The target is EG849_04150, a nucleoid-associated protein from Flavobacterium, or possibly one domain of it. The site spans helices near both ends of the chain and the adjoining loops.

Target sequence: MFGDLMGMMGKLKETQQKIEETKKRLDSVLIDEQSSDGLLKVTLTANRTVKSIEVDDSLLEDKEQLEDYLVLVMNKAIEKASKVNDAELGAVAQDGMPNIPGLDMFK

Starting nanobody: QVQLVESGGGSVQAGGSLRLSCAASGVSGIVLLMGWFRQAPGKQREFVAAIWLDGRTIYYADSVKGRFTITRDNAKNTMYLQMDSLKPEDTAVYYCNALIFDRRLSLDEYWGQGTQVTVSS

Predicted starting complex, target first:
Amino acid sequence: MFGDLMGMMGKLKETQQKIEETKKRLDSVLIDEQSSDGLLKVTLTANRTVKSIEVDDSLLEDKEQLEDYLVLVMNKAIEKASKVNDAELGAVAQDGMPNIPGLDMFK
Amino acid sequence: QVQLVESGGGSVQAGGSLRLSCAASGVSGIVLLMGWFRQAPGKQREFVAAIWLDGRTIYYADSVKGRFTITRDNAKNTMYLQMDSLKPEDTAVYYCNALIFDRRLSLDEYWGQGTQVTVSS
């Protein structure tokens, strides 16, 4: 009986290690987004770290326009990165998670 | 920010009863497993009882089977240990333990500060 508990704890620790390894790998997964006209381009990691922002010179003429572009493109990029992050981490957790009494984690 | 707070400890004569409680606060996920450990002076901490999220998958140390009953209330993130037919050998500091899976997909173990149980002969 106690051995069943320790076995479950071991499996949970293994899955946690795989999740952490995946989080680290996601630092190398790049997400690109841009405005519809291509004047603002951003690159994030799947962990939502900003790698680069490219602004066309035409956006430098109007501060409020640039600010509006940044809000739209950055939020779109963050949403896209979050979808990738959730999918990758969710898949690893679902695959490696043992059956925990009382938990329906992925249904 | 997760806190486990034990209560219900105290002194009792052999053959008596005590009910321990452990409330988990600051939880941003799911408390998968809750349990009790105890440590008598000069001895190693030992397992007493544990209960999974379903409230029905339960483990007891041989030394307490039939005398102790563990339950949990998931709505309150609280577990209880009903201790009956207490013996002087049950004298120890009782620690609440919880295994929590948070929304950051992190599995962490937490401990309470402990509550003293003293059983006089």
């Amino acid at each position: 009986m106690f051995g069943d508990l320790m076995g479950m704890m071991g499996k949970l620790k293994e899955t946690q290690q795989k999740i952490e390894e995946t989080k680290k790998r996601l630092d190398s997964v790049l997400i690109d987004e841009q405005s519809s006209d291509g004047l603002l381009k951003v690159t994030l990691t799947a962990n939502r770290t900003v790698k680069s922002i490219e602004v066309d010179d035409s956006l430098l003429e109007d501060k409020e326009q640039l600010e509006d572009y940044l809000v739209l493109v950055m939020n779109k990029a963050i949403e896209k990165a979050s979808k990738v992050n959730d999918a990758e981490l969710g898949a690893v957790a679902q695959d490696g998670m043992p059956n925990i009494p009382g938990l329906d984690m992925f249904k | 920010q997760v806190q486990l707070v034990e209560s219900g400890g105290g002194s009792v004569q052999a053959g008596g009863s005590l009910r321990l409680s452990c409330a988990a606060s600051g939880v941003s996920g799911i408390v998968l497993l809750m349990g009790w450990f105890r440590q008598a002076p000069g001895k190693q901490r030992e397992f007493v009882a544990a209960i999974w999220l379903d409230g029905r998958t339960i483990y007891y140390a041989d030394s307490v089977k039939g005398r102790f009953t563990i339950t949990r209330d998931n709505a309150k993130n609280t577990m209880y240990l009903q201790m009956d037919s207490l013996k002087p050998e049950d004298t120890a500091v009782y620690y609440c333990n919880a295994l929590i899976f948070d929304r950051r997909l992190s599995l962490d173990e937490y401990w309470g500060q402990g509550t003293q149980v003293t059983v006089s002969s």

Every effect on binding here is estimated from modeled structures, and none has been tested experimentally. Both chains are numbered sequentially, without an antibody numbering scheme. Each mutant carries replacements in the nanobody and is compared with the working design, which changes only when a mutant improves on it.

Suppose someone swaps in L32I. Is that an upgrade for binding? No, the prediction is more of a wash. Both isomers rest against target I100, so this CDR1 position seems to accept either shape. Leucine stays.

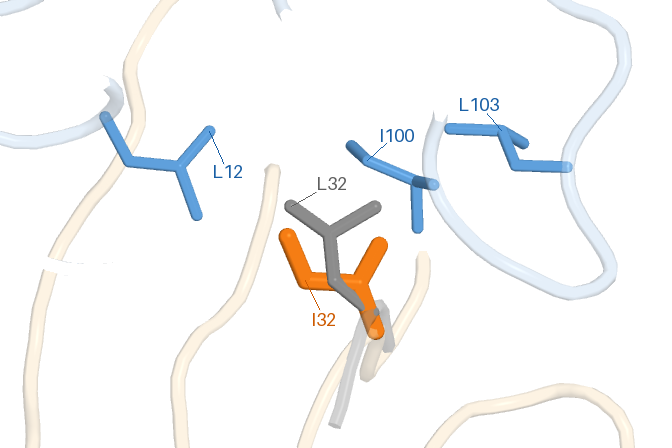
L32I near target L12, I100 and L103, with the old side chain gray, the new one orange and target residues blue. Each close-up shows one of several predicted models, with close polar atoms joined by dashes; the description keeps to bonds found in a majority of the models.

Does W52F+L53A+L105F+S106N favor binding or disfavor it? It is predicted to favor it greatly. In CDR2, F52 keeps tryptophan's contacts with target L5, M8, I100 and P101, while A53 retains only target G102. In CDR3, F105 lies against target D86, L89 and G90, whereas leucine met I19 and L89. Its backbone and the new N106 hydrogen-bond to target K23. This firmer hold on the helices may explain the gain, though no replacement is isolated. All four enter the working design.

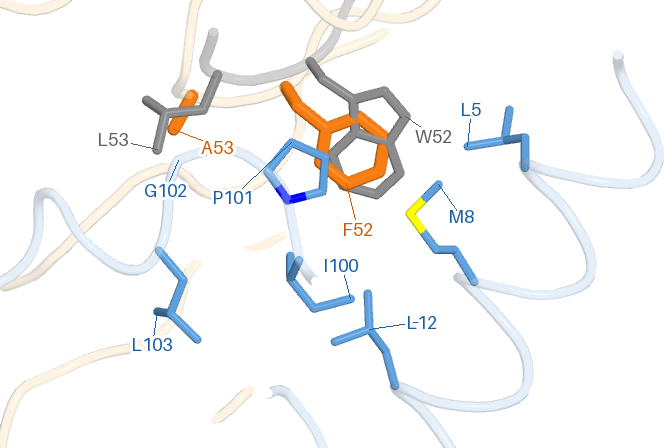
W52F and L53A beside target L5, M8 and I100 through L103.

What would you expect from L32Y? Expect much weaker binding, probably. Tyrosine trades target L103 for L12, M97 and I100, while binder F52 and A53 lose their hold on the target's I100–G102 loop. Since leucine and isoleucine both fit, the bulkier ring may crowd that loop away.

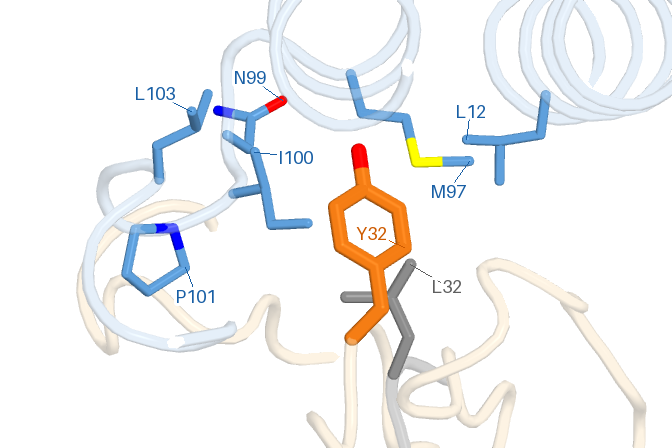
L32Y among target L12, M97, I100, P101 and L103.

Does F52Y+D54Q+F101Y+L107Y weaken binding? Yes, severely, by prediction, and the nanobody cannot be placed reliably. All four original residues touched the target, including binder F101 at target M97 and binder L107 at target L12 and Q16. New hydroxyls may suit such largely oily surroundings poorly, but the cause is unresolved.

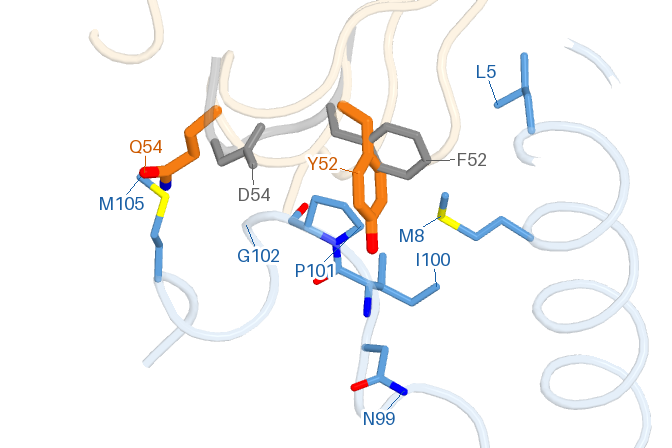
F52Y and D54Q overlaid on the working design's pose, near target L5, M8, I100 and P101.

Suppose we try D102Y. Is that an upgrade? No, it is predicted to be a large downgrade. This CDR3 aspartate only grazes target F106, and tyrosine finds no lasting partner. Elsewhere, binder I30 leaves target L103, and binder F105 loses its bond to target K23. The local contacts do not explain so large a drop.

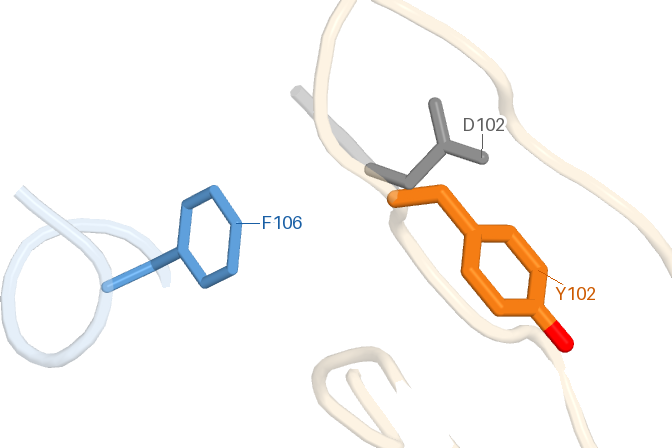
D102Y beside target F106.

Does G29H+A50Y+F52Y+D102Y favor binding or disfavor it? Modeling disfavors it heavily and yields no trustworthy arrangement. Rings replace tiny G29 and A50, which skimmed target F106 and L5 respectively, so crowding is possible. However, D102Y was already costly alone, so the others cannot be judged.

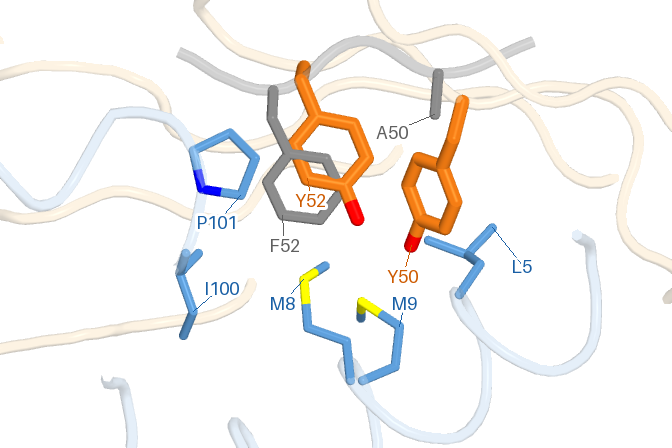
F52Y and A50Y near target L5, M8, M9, I100 and P101.

What would you expect from S28N+V31N+L99W+D102E? Expect stronger binding, probably. N28, N31 and E102 make no persistent target contact. In CDR3, leucine 99 touched target M9 and L12, whereas tryptophan stretches across L12, K13 and Q16. Its broad ring can cover the hydrocarbon stems of polar residues, making it the likeliest contributor. This mutant becomes the working design.

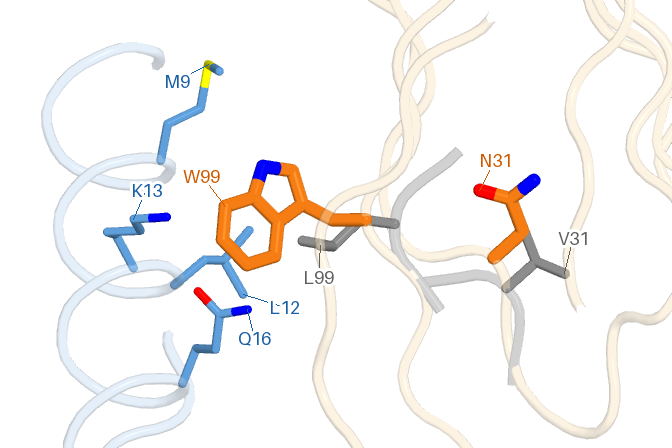
L99W and V31N with target M9, L12, K13 and Q16.

Does W99I weaken binding? Yes, the model says it does. Isoleucine keeps target L12 but falls short of K13 and Q16. This isolated change suggests that the position needs reach as well as hydrophobicity, and tryptophan stays.

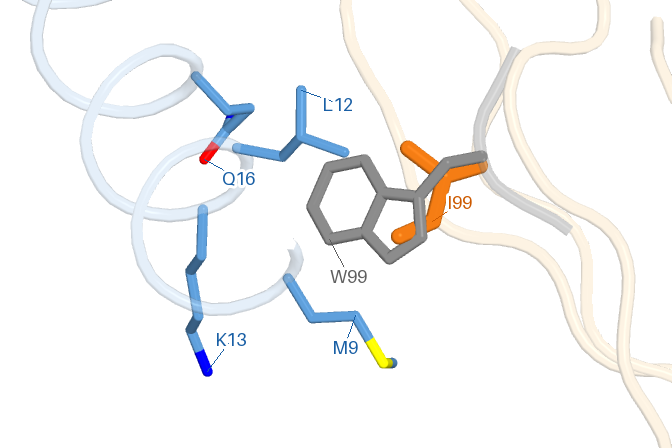
W99I facing target M9, L12, K13 and Q16.

Suppose R104G goes in next. Is that an upgrade? Yes, a predicted upgrade. The CDR3 arginine sat close to target R48, another positive charge, while glycine merely brushes target K23. Binder A53 also shifts from target G102 to L103. Relief of repulsion is a plausible reason, perhaps helped by glycine's flexibility. G104 joins the working design.

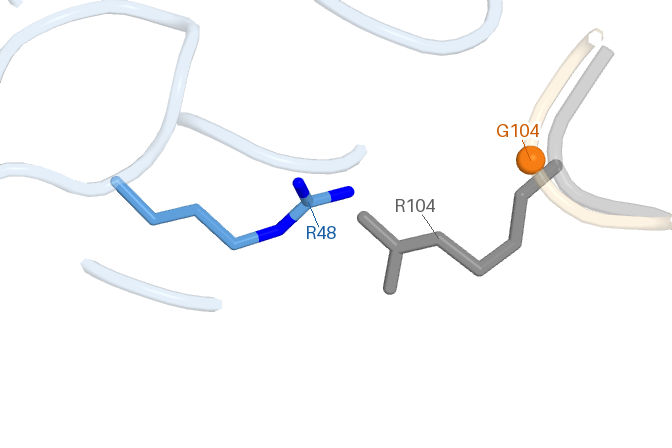
R104G near target R48.

Does F105N favor binding or disfavor it? The prediction disfavors it. Asparagine keeps target L89 but gives up D86, G90 and the backbone bond to K23. A helical glycine such as G90 leaves a shallow surface, which a flat ring probably covers better than a small amide.

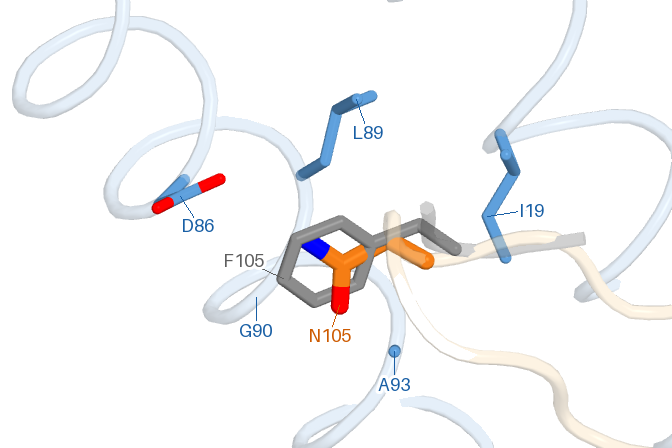
F105N near target I19, D86, L89, G90 and A93.

What would you expect from F52Y+D54E+Y59L+F101I? Expect weaker binding, likely. Y52 touches target F2 and M8 but abandons L5, I100 and P101, and E54 loosens its contact with P101. Binder L59 leaves target M1 for D4 and M8 while keeping L5, and I101 exchanges target M97 and M105 for L103 and F106. CDR2's slackened grip on the target loop may be the cost.

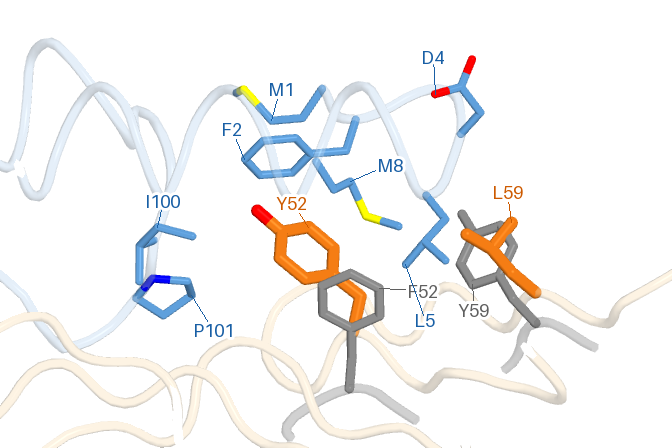
F52Y and Y59L near target M1, F2, L5, M8, I100 and P101.

Does D54E+T57I+Y59I+L107M weaken binding? Yes, the computed loss is large, with no dependable binding geometry. Binder D54 and T57 had flanked target P101, Y59 had covered target M1 and L5, and L107 had touched target L12, T15, Q16 and M97. Even mild substitutions may be too much when made across the interface together, though none can be singled out.

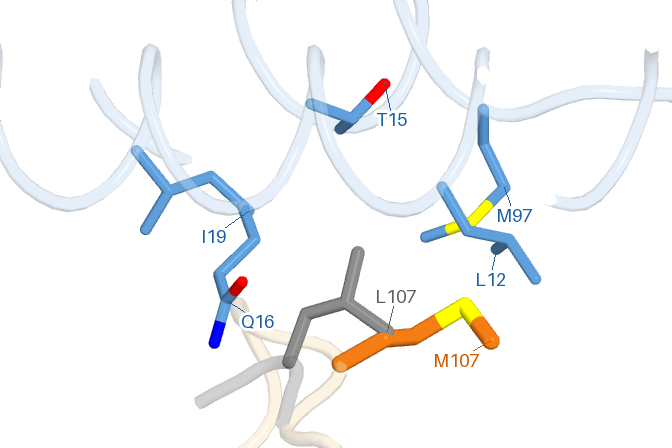
L107M overlaid on the working design's pose, near target L12, T15, Q16, I19 and M97.

Suppose someone introduces D54L+W99M+F101Y+D108S. Is that an upgrade? No, it is modeled as a steep downgrade. L54 slips from target P101 to G102, Y101 loses target M105, and M99 retains only target L12. Hydrogen bonds to target Q16 disappear at both binder 108 and the backbone of binder L107. A new salt bridge from binder E109 to target K13 apparently cannot compensate.

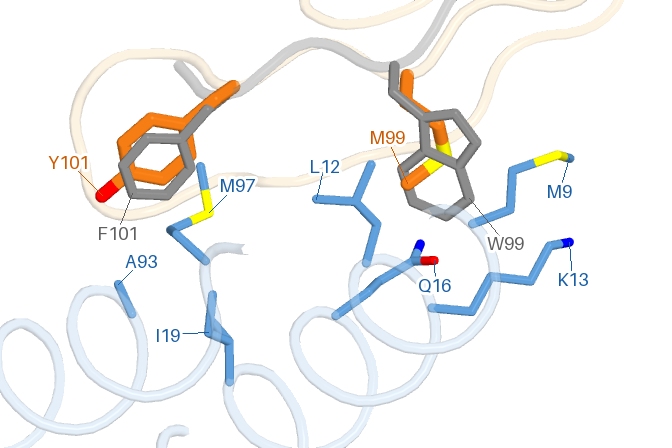
F101Y and W99M near target L12, K13, Q16, A93 and M97.

Does L33K+A50F+G104D+D108R favor binding or disfavor it? It is predicted to disfavor it strongly. K33 moves from target L5 to L12, bringing charge onto an oily surface. F50 still touches target L5, but binder F52 no longer does. The backbone of D104 bonds to target K23, while R108 forfeits the bond to target Q16. Misplaced charge and crowding are both plausible causes.

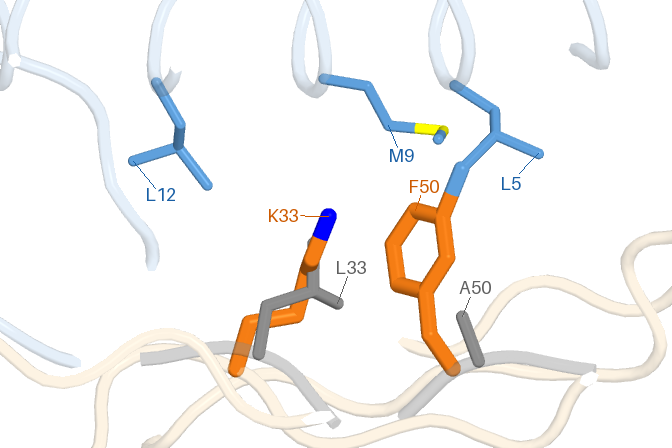
L33K and A50F beside target L5, M9 and L12.

What would you expect from F52W+R56G+F105L+N106D? Expect far weaker binding, probably. W52 trades target L5 for L12, and position 56 stays clear of the target. Binder L105, like asparagine earlier, holds only target L89. D106 forms a salt bridge with target K23 but sits near the negative target E20, which may cancel the benefit.

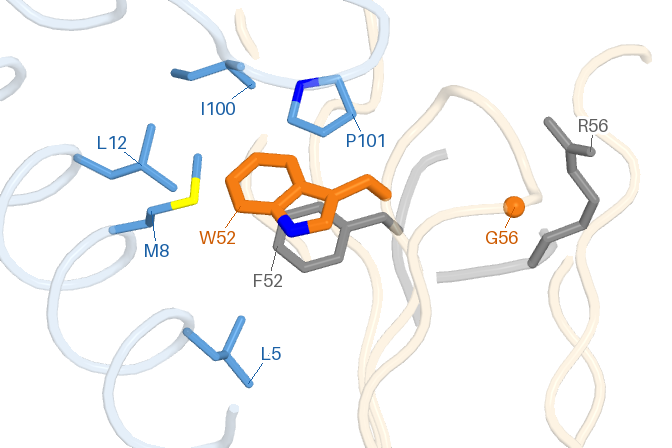
F52W and R56G with target L5, M8, L12, I100 and P101.

Does L33R+D54F+F101L+F105Y weaken binding? Yes, in the model it does, and the nanobody shifts position. Y105 preserves phenylalanine's contacts and adds target F106, and F54 stays on target P101. However, R33 leaves target L5 for L12, and L101 leaves target M97 and M105 for F106. Binder A50 and F52 also lose target L5, so disruption of this hydrophobic patch may be responsible.

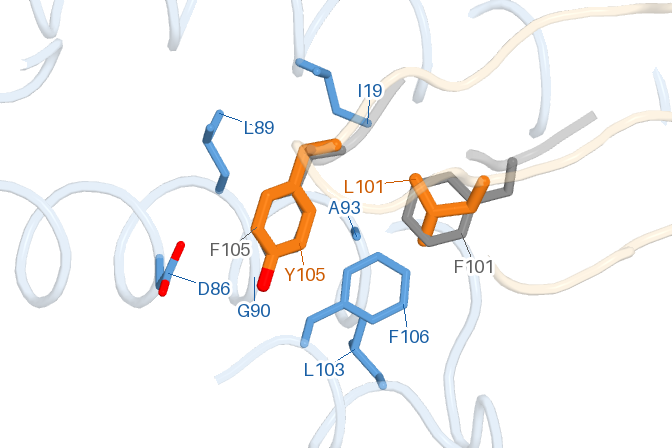
F105Y and F101L near target D86, L89, G90, L103 and F106.

The best design overall carries W52F+L53A+L105F+S106N, S28N+V31N+L99W+D102E and R104G. It is predicted to bind far better than the starting nanobody, with a confidently modeled interface.

Final nanobody: QVQLVESGGGSVQAGGSLRLSCAASGVNGINLLMGWFRQAPGKQREFVAAIFADGRTIYYADSVKGRFTITRDNAKNTMYLQMDSLKPEDTAVYYCNAWIFERGFNLDEYWGQGTQVTVSS

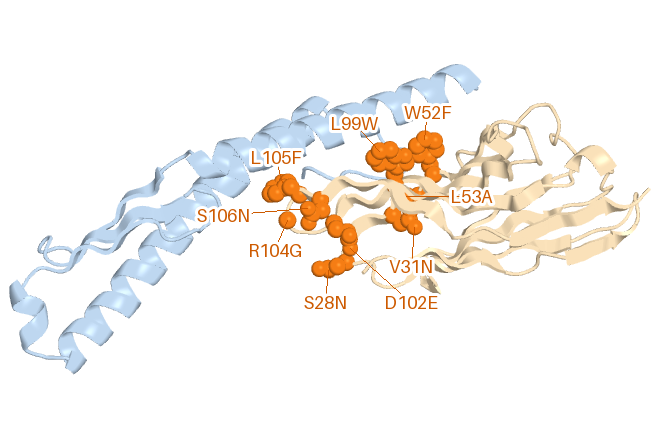
The final complex, with the target pale blue, the nanobody pale orange and side chains that differ from the start as orange spheres.

For this target, the predictions favor a largely hydrophobic face edged with hydrogen bonds. Binder L33, F47, A50, F52 and Y59 gather around target L5, and F52 also reaches the I100–P101 loop, supported by D54 and T57. Position 32 suits leucine or isoleucine. In CDR3, the models prefer tryptophan at 99 along target L12, K13 and Q16, and an aromatic ring at 105 over target L89 and G90. Binder F101 and L107 cover target M97, while N106 bonds to target K23, and D108 and the L107 backbone bond to target Q16. Glycine does better than arginine at 104, near target R48.

The clearest things to avoid are tyrosine at 32 or 102, and shrinking 99 to isoleucine or 105 to asparagine. Positive charge at 33, tyrosine at 52 and loss of the bonds to target Q16 also look unfavorable, though these appear only alongside other replacements.